Mutations of a minibinder against a bacterial DUF1569 domain-containing protein

A tryptophan at the end of a helix marks the binding site on the target, a bacterial DUF1569 domain-containing protein. A leucine-rich stretch precedes it, and a loop bearing two prolines and an arginine follows. The binder is a helical protein of 94 residues. All structures and outcomes here are computed predictions, untested by experiment.

Target sequence: MQKSLSDARARQELLDRLDRLTPDATPRWGTMTAERMLAHLADWMLMASGEIKTAPRGRVLRYPLLKQLAIYWLPFPRGVATSPELIGRAPLEWGIEHASVCQRVESFENLYLKAEWPEHPVFGQMSPKAWGVFAYRHMDHHLRQFGI

Starting binder sequence: MTLVEQFKEVVDQVAREELTKDEFKEKFRKVYEKLRKSDDPDDKELAEIAKLVVEALDLVDEQENYDDNPMFKKIISLAIEMMLKYIEFKKKRQ

A model of the two together, with the target as the first chain:
């Protein structure tokens, strides 16, 4: 079964991994700092909740079939540019960013109560199921970027 | 149910998020094998598209770590080619 932030076991896995992250961690690829990565994760979660708006960026990956392959099955590529709305702000103090990400992971299941989900900047419309799976995969990707 | 319809149903199941990767691969390989043995021109065209899907999924399964390498680029290229050809195939039938 594919992991999703709709599942409590997957949320707890990510929380345990986040607890191992330290401010001095260095990335295995790219130039993102641990502080920037946490800020990015926090903003990504705010996008999923609809609190941060993003502009459309993808065209090809919005087509059905390819969208589903990319969301669920194709590997998450290293070094893919992040939407500007999700990387532009300066990180807050470490404890604040870390707590914010953890809180958003812990409460992710509450997003399934809402009537509408936002459009993803690359994929466009995504089902609630796809949001949970891709949220896990996106966070997993960045945690692996830092060796955790 | 025609082979074209069987192919379309598997694709629609993926779009409806009803299949795991392994279920998709199993169903799609079965339809692909029937398509490639058929003499019908539409079945032959879909067989070529299905071959791209099978090849791409096999390459995905062979990769445990993704670096920006030739194999990853090959997988992405196959997926894009498959998508464009399938879109064109569907347009011809509308």

In the starting model, binder Val14, Lys21 and Phe24 surround that tryptophan, Trp73, while the binder's fourth helix lies against target residues from Val60 to Pro77. Each trial is compared with the baseline, the best design up to that point.

1. Were the binder to take on N65Y, the predicted result would be essentially no change in binding. Asn65, in a binder loop, has no lasting contact with the target, whereas the tyrosine rests against target Arg78. The added contact brings no evident gain, and the starting design remains the baseline.

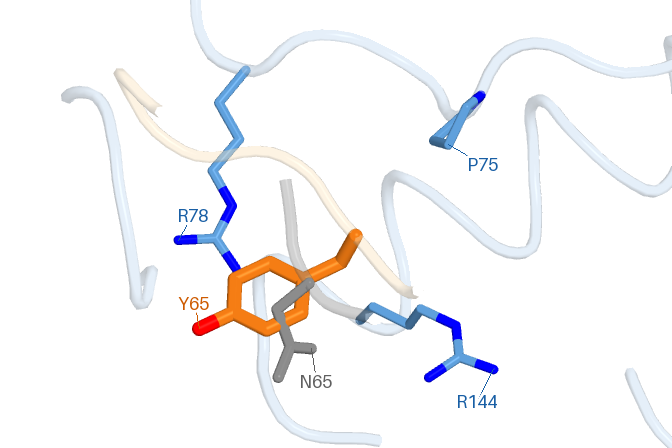
N65Y near target Pro75, Arg78 and Arg144, with the old side chain in gray, the new one in orange and target residues in blue. In every panel, a dashed line is a polar contact in that particular model; a bond that most other predictions lack is treated as absent in the text.

2. With E17Q/M83S, binding is expected to fall far below the baseline. Binder Glu17, in a loop, hydrogen-bonds to target Tyr72 and Ser127, and Met83 in the fourth helix lies against target Tyr63 and Leu66. The variant cannot be placed reliably on the target. Removing the charge at 17 or the long nonpolar chain at 83 could be responsible, and neither mutation is kept.

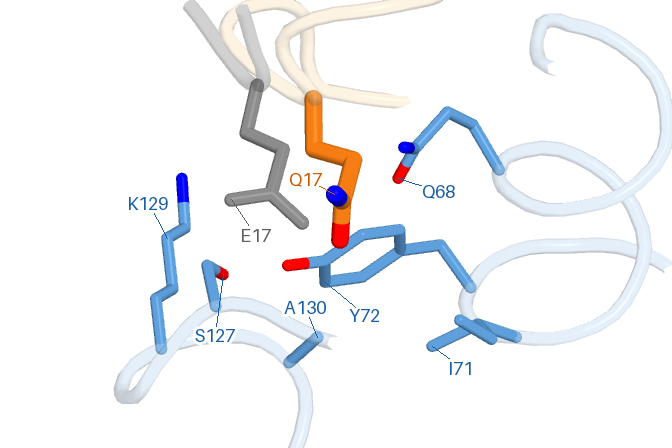
E17Q, overlaid on the earlier design's pose, with target Tyr72, Ser127 and Lys129.

3. The binder is changed by A15Y/M83V, and a large impairment of modelled binding follows. Ala15 in the binder's first helix only grazes target Gln68, and the variant has no dependable binding geometry. Tyrosine may be too bulky at 15, or the short, branched valine may fail to reach target Tyr63 and Leu66 as methionine does. The baseline stands.

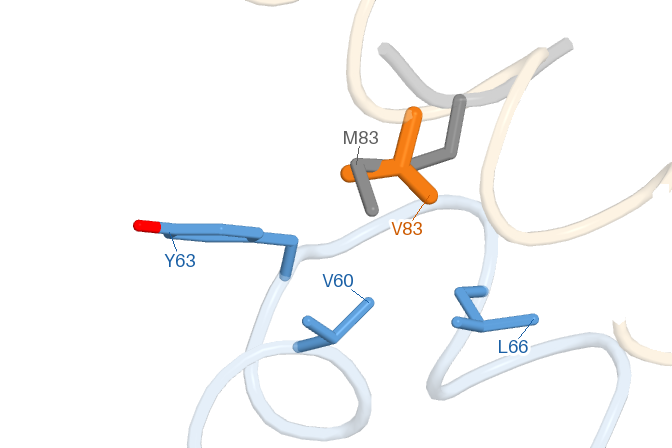
M83V beside target Val60, Tyr63 and Leu66.

4. The N69Q/F72L pair greatly enhances predicted affinity. Both positions lie in the binder's fourth helix. Asn69 has no stable partner, but the longer glutamine reaches target Arg78. Leu72 keeps the phenylalanine's contact with target Pro75 and gives up Pro77, while binder Ala79 now meets target Leu74. Added reach at 69 or reduced bulk at 72 may seat the helix better, though their contributions cannot be separated. This variant becomes the baseline.

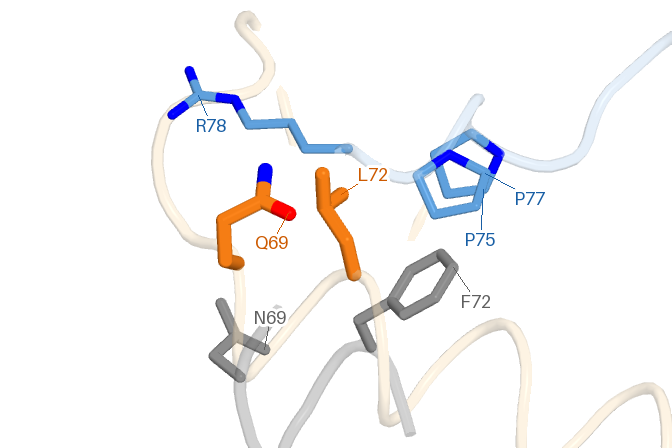
N69Q/F72L with target Pro75, Pro77 and Arg78.

5. What T20F produces in the model is much weaker binding. This binder loop position only brushes target Trp73, whether it holds threonine or phenylalanine. The contacts do not explain the loss, and Thr20 stays.

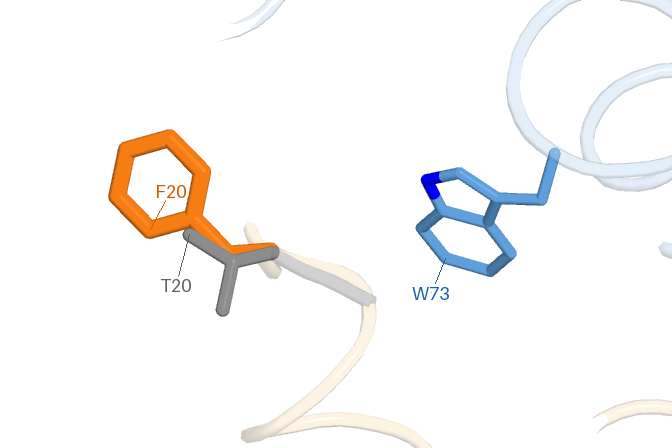
T20F next to target Trp73.

6. Per the model, A15Y alone probably lowers affinity by a wide margin. Binder Ala15 sits at the fringe of target Pro64 and Gln68, and the tyrosine presses directly on Pro64. The ring may crowd a spot with little room, which could also account for trial 3 without telling us how Val83 behaves. The baseline keeps alanine.

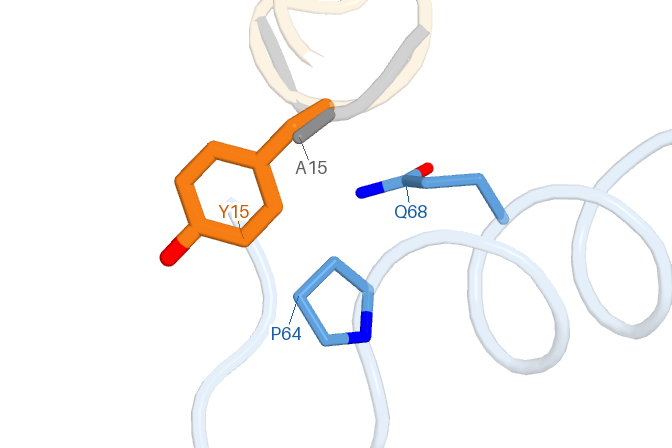
A15Y facing target Pro64 and Gln68.

7. Were the binder to adopt Q69Y, the computed result would be a loss of binding. Glutamine and tyrosine both lie against target Arg78, so the partner is unchanged. A flexible amide may fit beside this arginine better than a rigid ring, and Gln69 is retained.

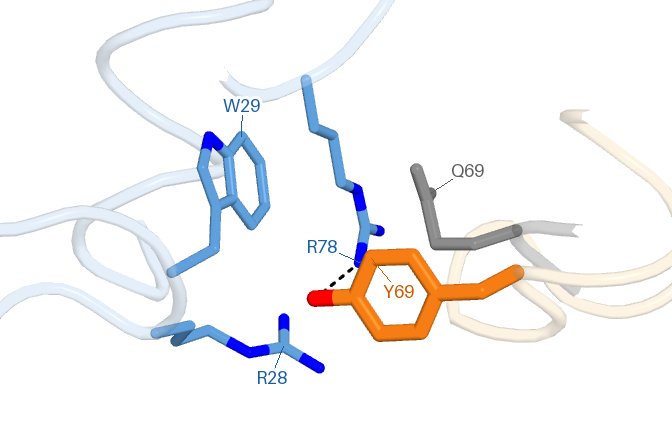
Q69Y with target Arg28, Trp29 and Arg78.

8. For the K21Q/Q69E variant, binding is expected to decrease relative to the baseline. Position 21 in the binder's second helix still touches target Trp73 as glutamine, but Glu69 no longer holds target Arg78, despite their opposite charges. Binder Leu72 picks up target Pro77, and binder Ala79 parts from target Leu74. The lost arginine contact is a plausible cause, although K21Q may contribute. Both mutations are dropped.

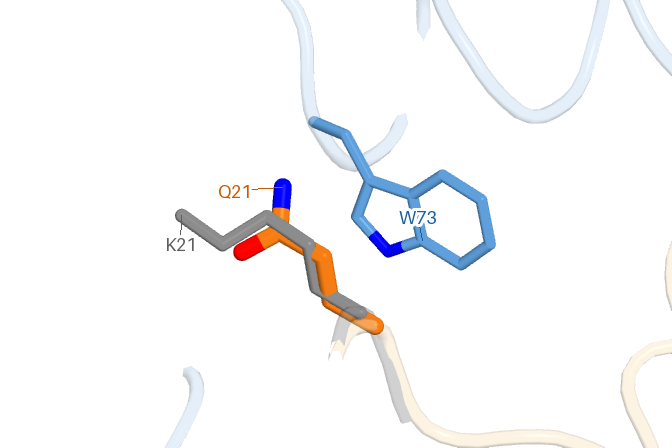
K21Q alongside target Trp73.

9. The binder is changed by I87M, with no net effect on predicted binding. Ile87, late in the fourth helix, contacts target Tyr63, and methionine extends to Val60 as well. Either nonpolar chain appears adequate for this patch, so the baseline is unchanged.

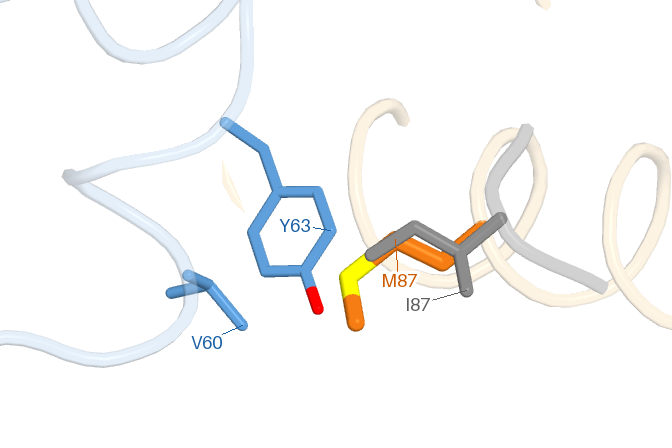
I87M near target Val60 and Tyr63.

10. The Y66L/A79G pair reduces modelled affinity. Binder Tyr66, in a loop, touches target Pro75 and Arg144 and has a backbone hydrogen bond with Arg78, whereas leucine keeps only Pro75. In the fourth helix, Gly79 loses the alanine's contact with target Leu74, and several other contacts rearrange. The smaller loop footprint or glycine's tendency to loosen helices could explain the decline, and the pair is not carried forward.

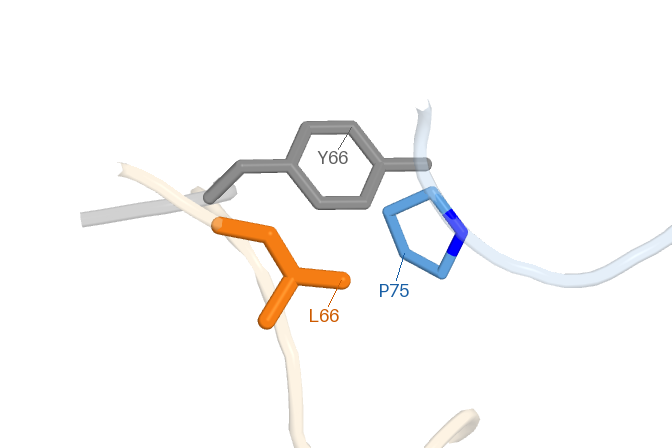
Y66L at target Pro75, with the old binder overlaid on the new pose.

11. What E17G/K21N produces is far weaker predicted binding. Glycine removes the binder carboxylate that hydrogen-bonds to target Tyr72 and Ser127, and asparagine shortens the chain lying against target Trp73. The model finds no convincing placement for this variant. As in trial 2, the loss of Glu17 is a likely cause, but a second mutation again clouds the reading. The baseline holds.

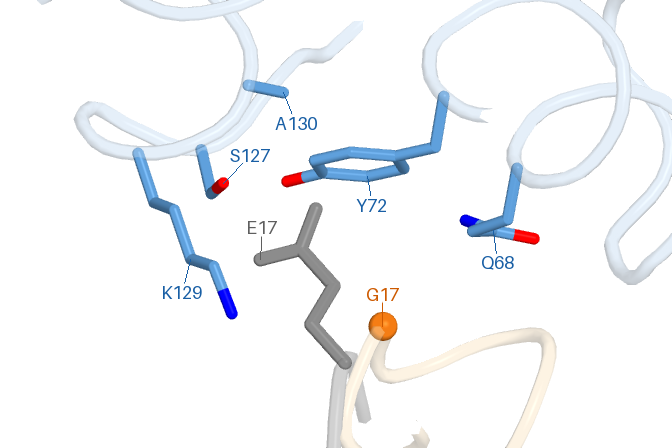
E17G, superposed on the earlier design's pose, with target Tyr72, Ser127 and Lys129.

12. Per the model, L72I probably boosts affinity. Binder Leu72 touches only target Pro75, while isoleucine spans Pro75 and Pro77, and binder Gln69 gains a hydrogen bond to the backbone of target Arg78. Leucine and isoleucine are the same size, which suggests that shape governs the fit against these proline rings. L72I joins the baseline.

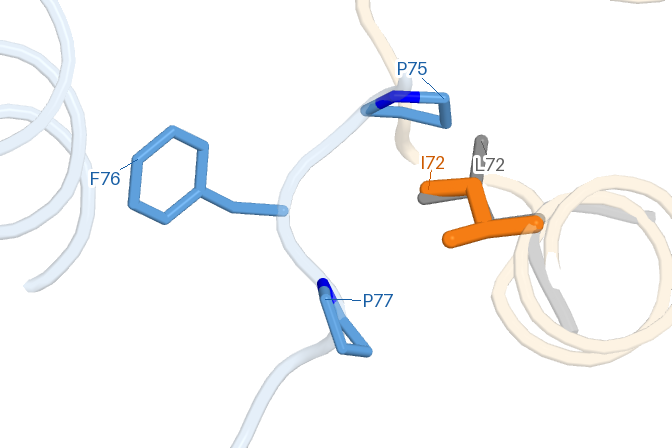
L72I with target Pro75, Phe76 and Pro77.

13. Were the binder to take on F24L, the predicted result would be a severe loss of binding. Phe24 in the binder's second helix contacts target Leu65, Leu69 and Trp73, and the leucine variant has no well-defined position on the target. In this background the ring appears to support a hydrophobic cluster in a way leucine cannot. Phe24 is kept.

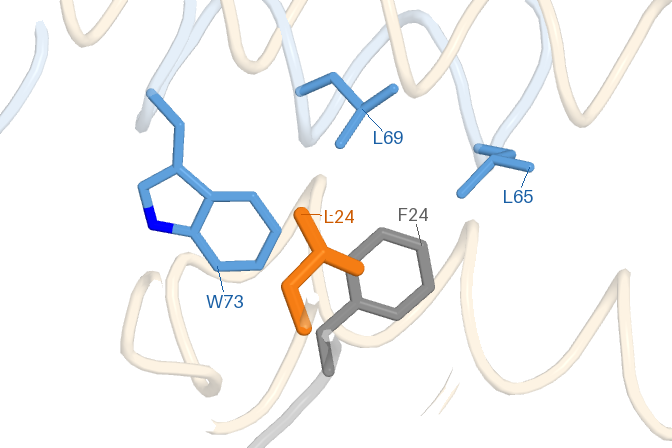
F24L, placed on the earlier design's pose, among target Leu65, Leu69 and Trp73.

14. With I76W, binding is expected to increase over the baseline. Ile76 in the binder's fourth helix scarcely reaches target Pro75. Tryptophan contacts target Leu61, Ala70, Leu74 and Pro77 and hydrogen-bonds to the Pro75 backbone. Binder Val53 also gains target Leu69, while binder Ala79 loses Leu74. The indole seems to fill a nonpolar hollow while finding a partner for its NH group, and this variant becomes the baseline.

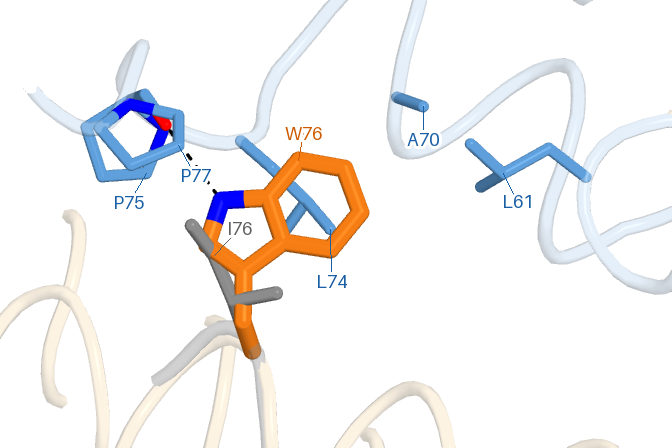
I76W among target Leu61, Ala70, Leu74, Pro75 and Pro77.

15. The binder is changed by A15Q/I80T, and computed binding stays about level. Binder Gln15 rests on target Pro64, which alanine only skims. In the fourth helix, Thr80 gives up the isoleucine's marginal contact with target Leu66. Unless the two effects cancel, position 15 seems to accommodate a flexible chain more readily than the ring of trial 6. Neither mutation is adopted.

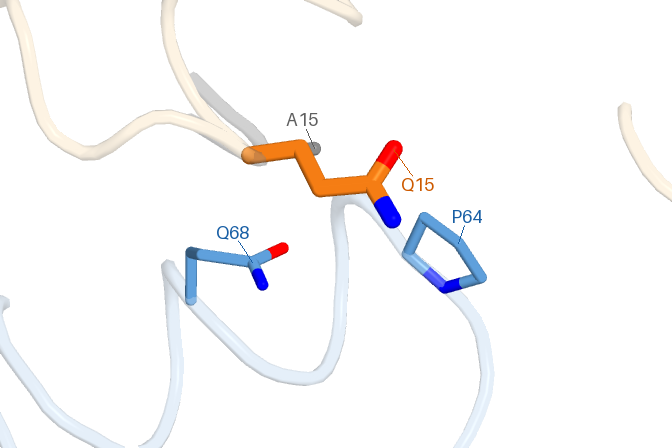
A15Q beside target Pro64 and Gln68.

16. The F24A/M83Q pair is roughly neutral for predicted affinity. Binder Ala24 keeps target Trp73 but loses Leu65, and binder Val53 and Leu57 withdraw from target Leu69. Binder Gln83 preserves the methionine's contacts with target Val60, Tyr63 and Leu66 and adds hydrogen bonds to the backbone of Pro64, Leu65 and Leu66. Binder Val14 and Phe28 also pick up target Trp73 and Leu65, respectively. These gains may offset the missing ring, which would reconcile the result with trial 13, although the baselines also differ at position 76. The baseline is retained.

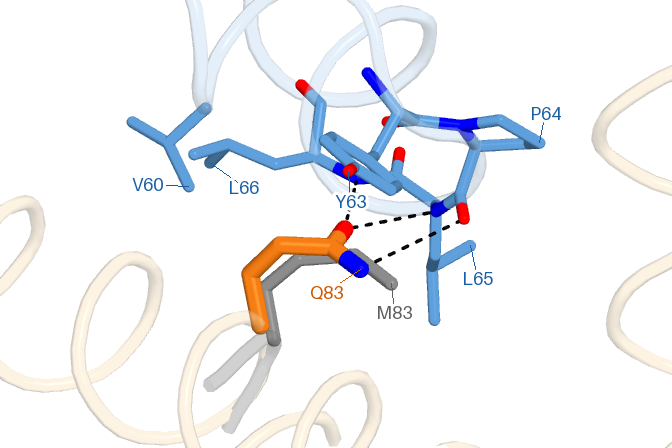
M83Q with target Val60, Tyr63, Pro64, Leu65 and Leu66.

The best design overall is that of trial 14, which carries N69Q/F72I/I76W and is predicted to bind far better than the start.

Final binder sequence: MTLVEQFKEVVDQVAREELTKDEFKEKFRKVYEKLRKSDDPDDKELAEIAKLVVEALDLVDEQENYDDQPMIKKIWSLAIEMMLKYIEFKKKRQ

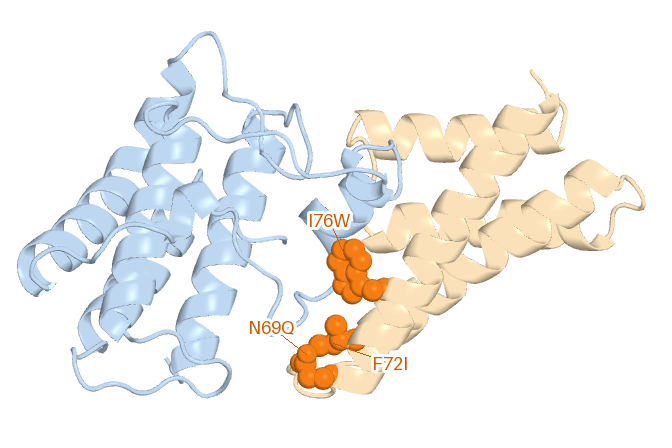
The final complex, with the target in pale blue, the binder in pale orange and the side chains of N69Q/F72I/I76W as orange spheres.

The predictions favor a binder whose fourth helix fits closely against the target loop from Leu74 to Arg78. That means glutamine at 69 for the arginine and its backbone, isoleucine at 72 across the two prolines, and tryptophan at 76 for broad nonpolar contact and a backbone hydrogen bond. They also favor keeping binder Phe24 against target Leu65 and Trp73, since its replacement is tolerated only as alanine alongside Gln83. Paired mutations give less direct support to binder Glu17 as the partner of target Tyr72 and Ser127, to retaining binder Lys21, Tyr66 and Ala79, and to a long side chain at 83. Binder position 87 accepts isoleucine or methionine. The predictions disfavor leucine at 24, tyrosine at 15 or 69 and phenylalanine at 20, so a large ring is expected to help only where the target has a place for it.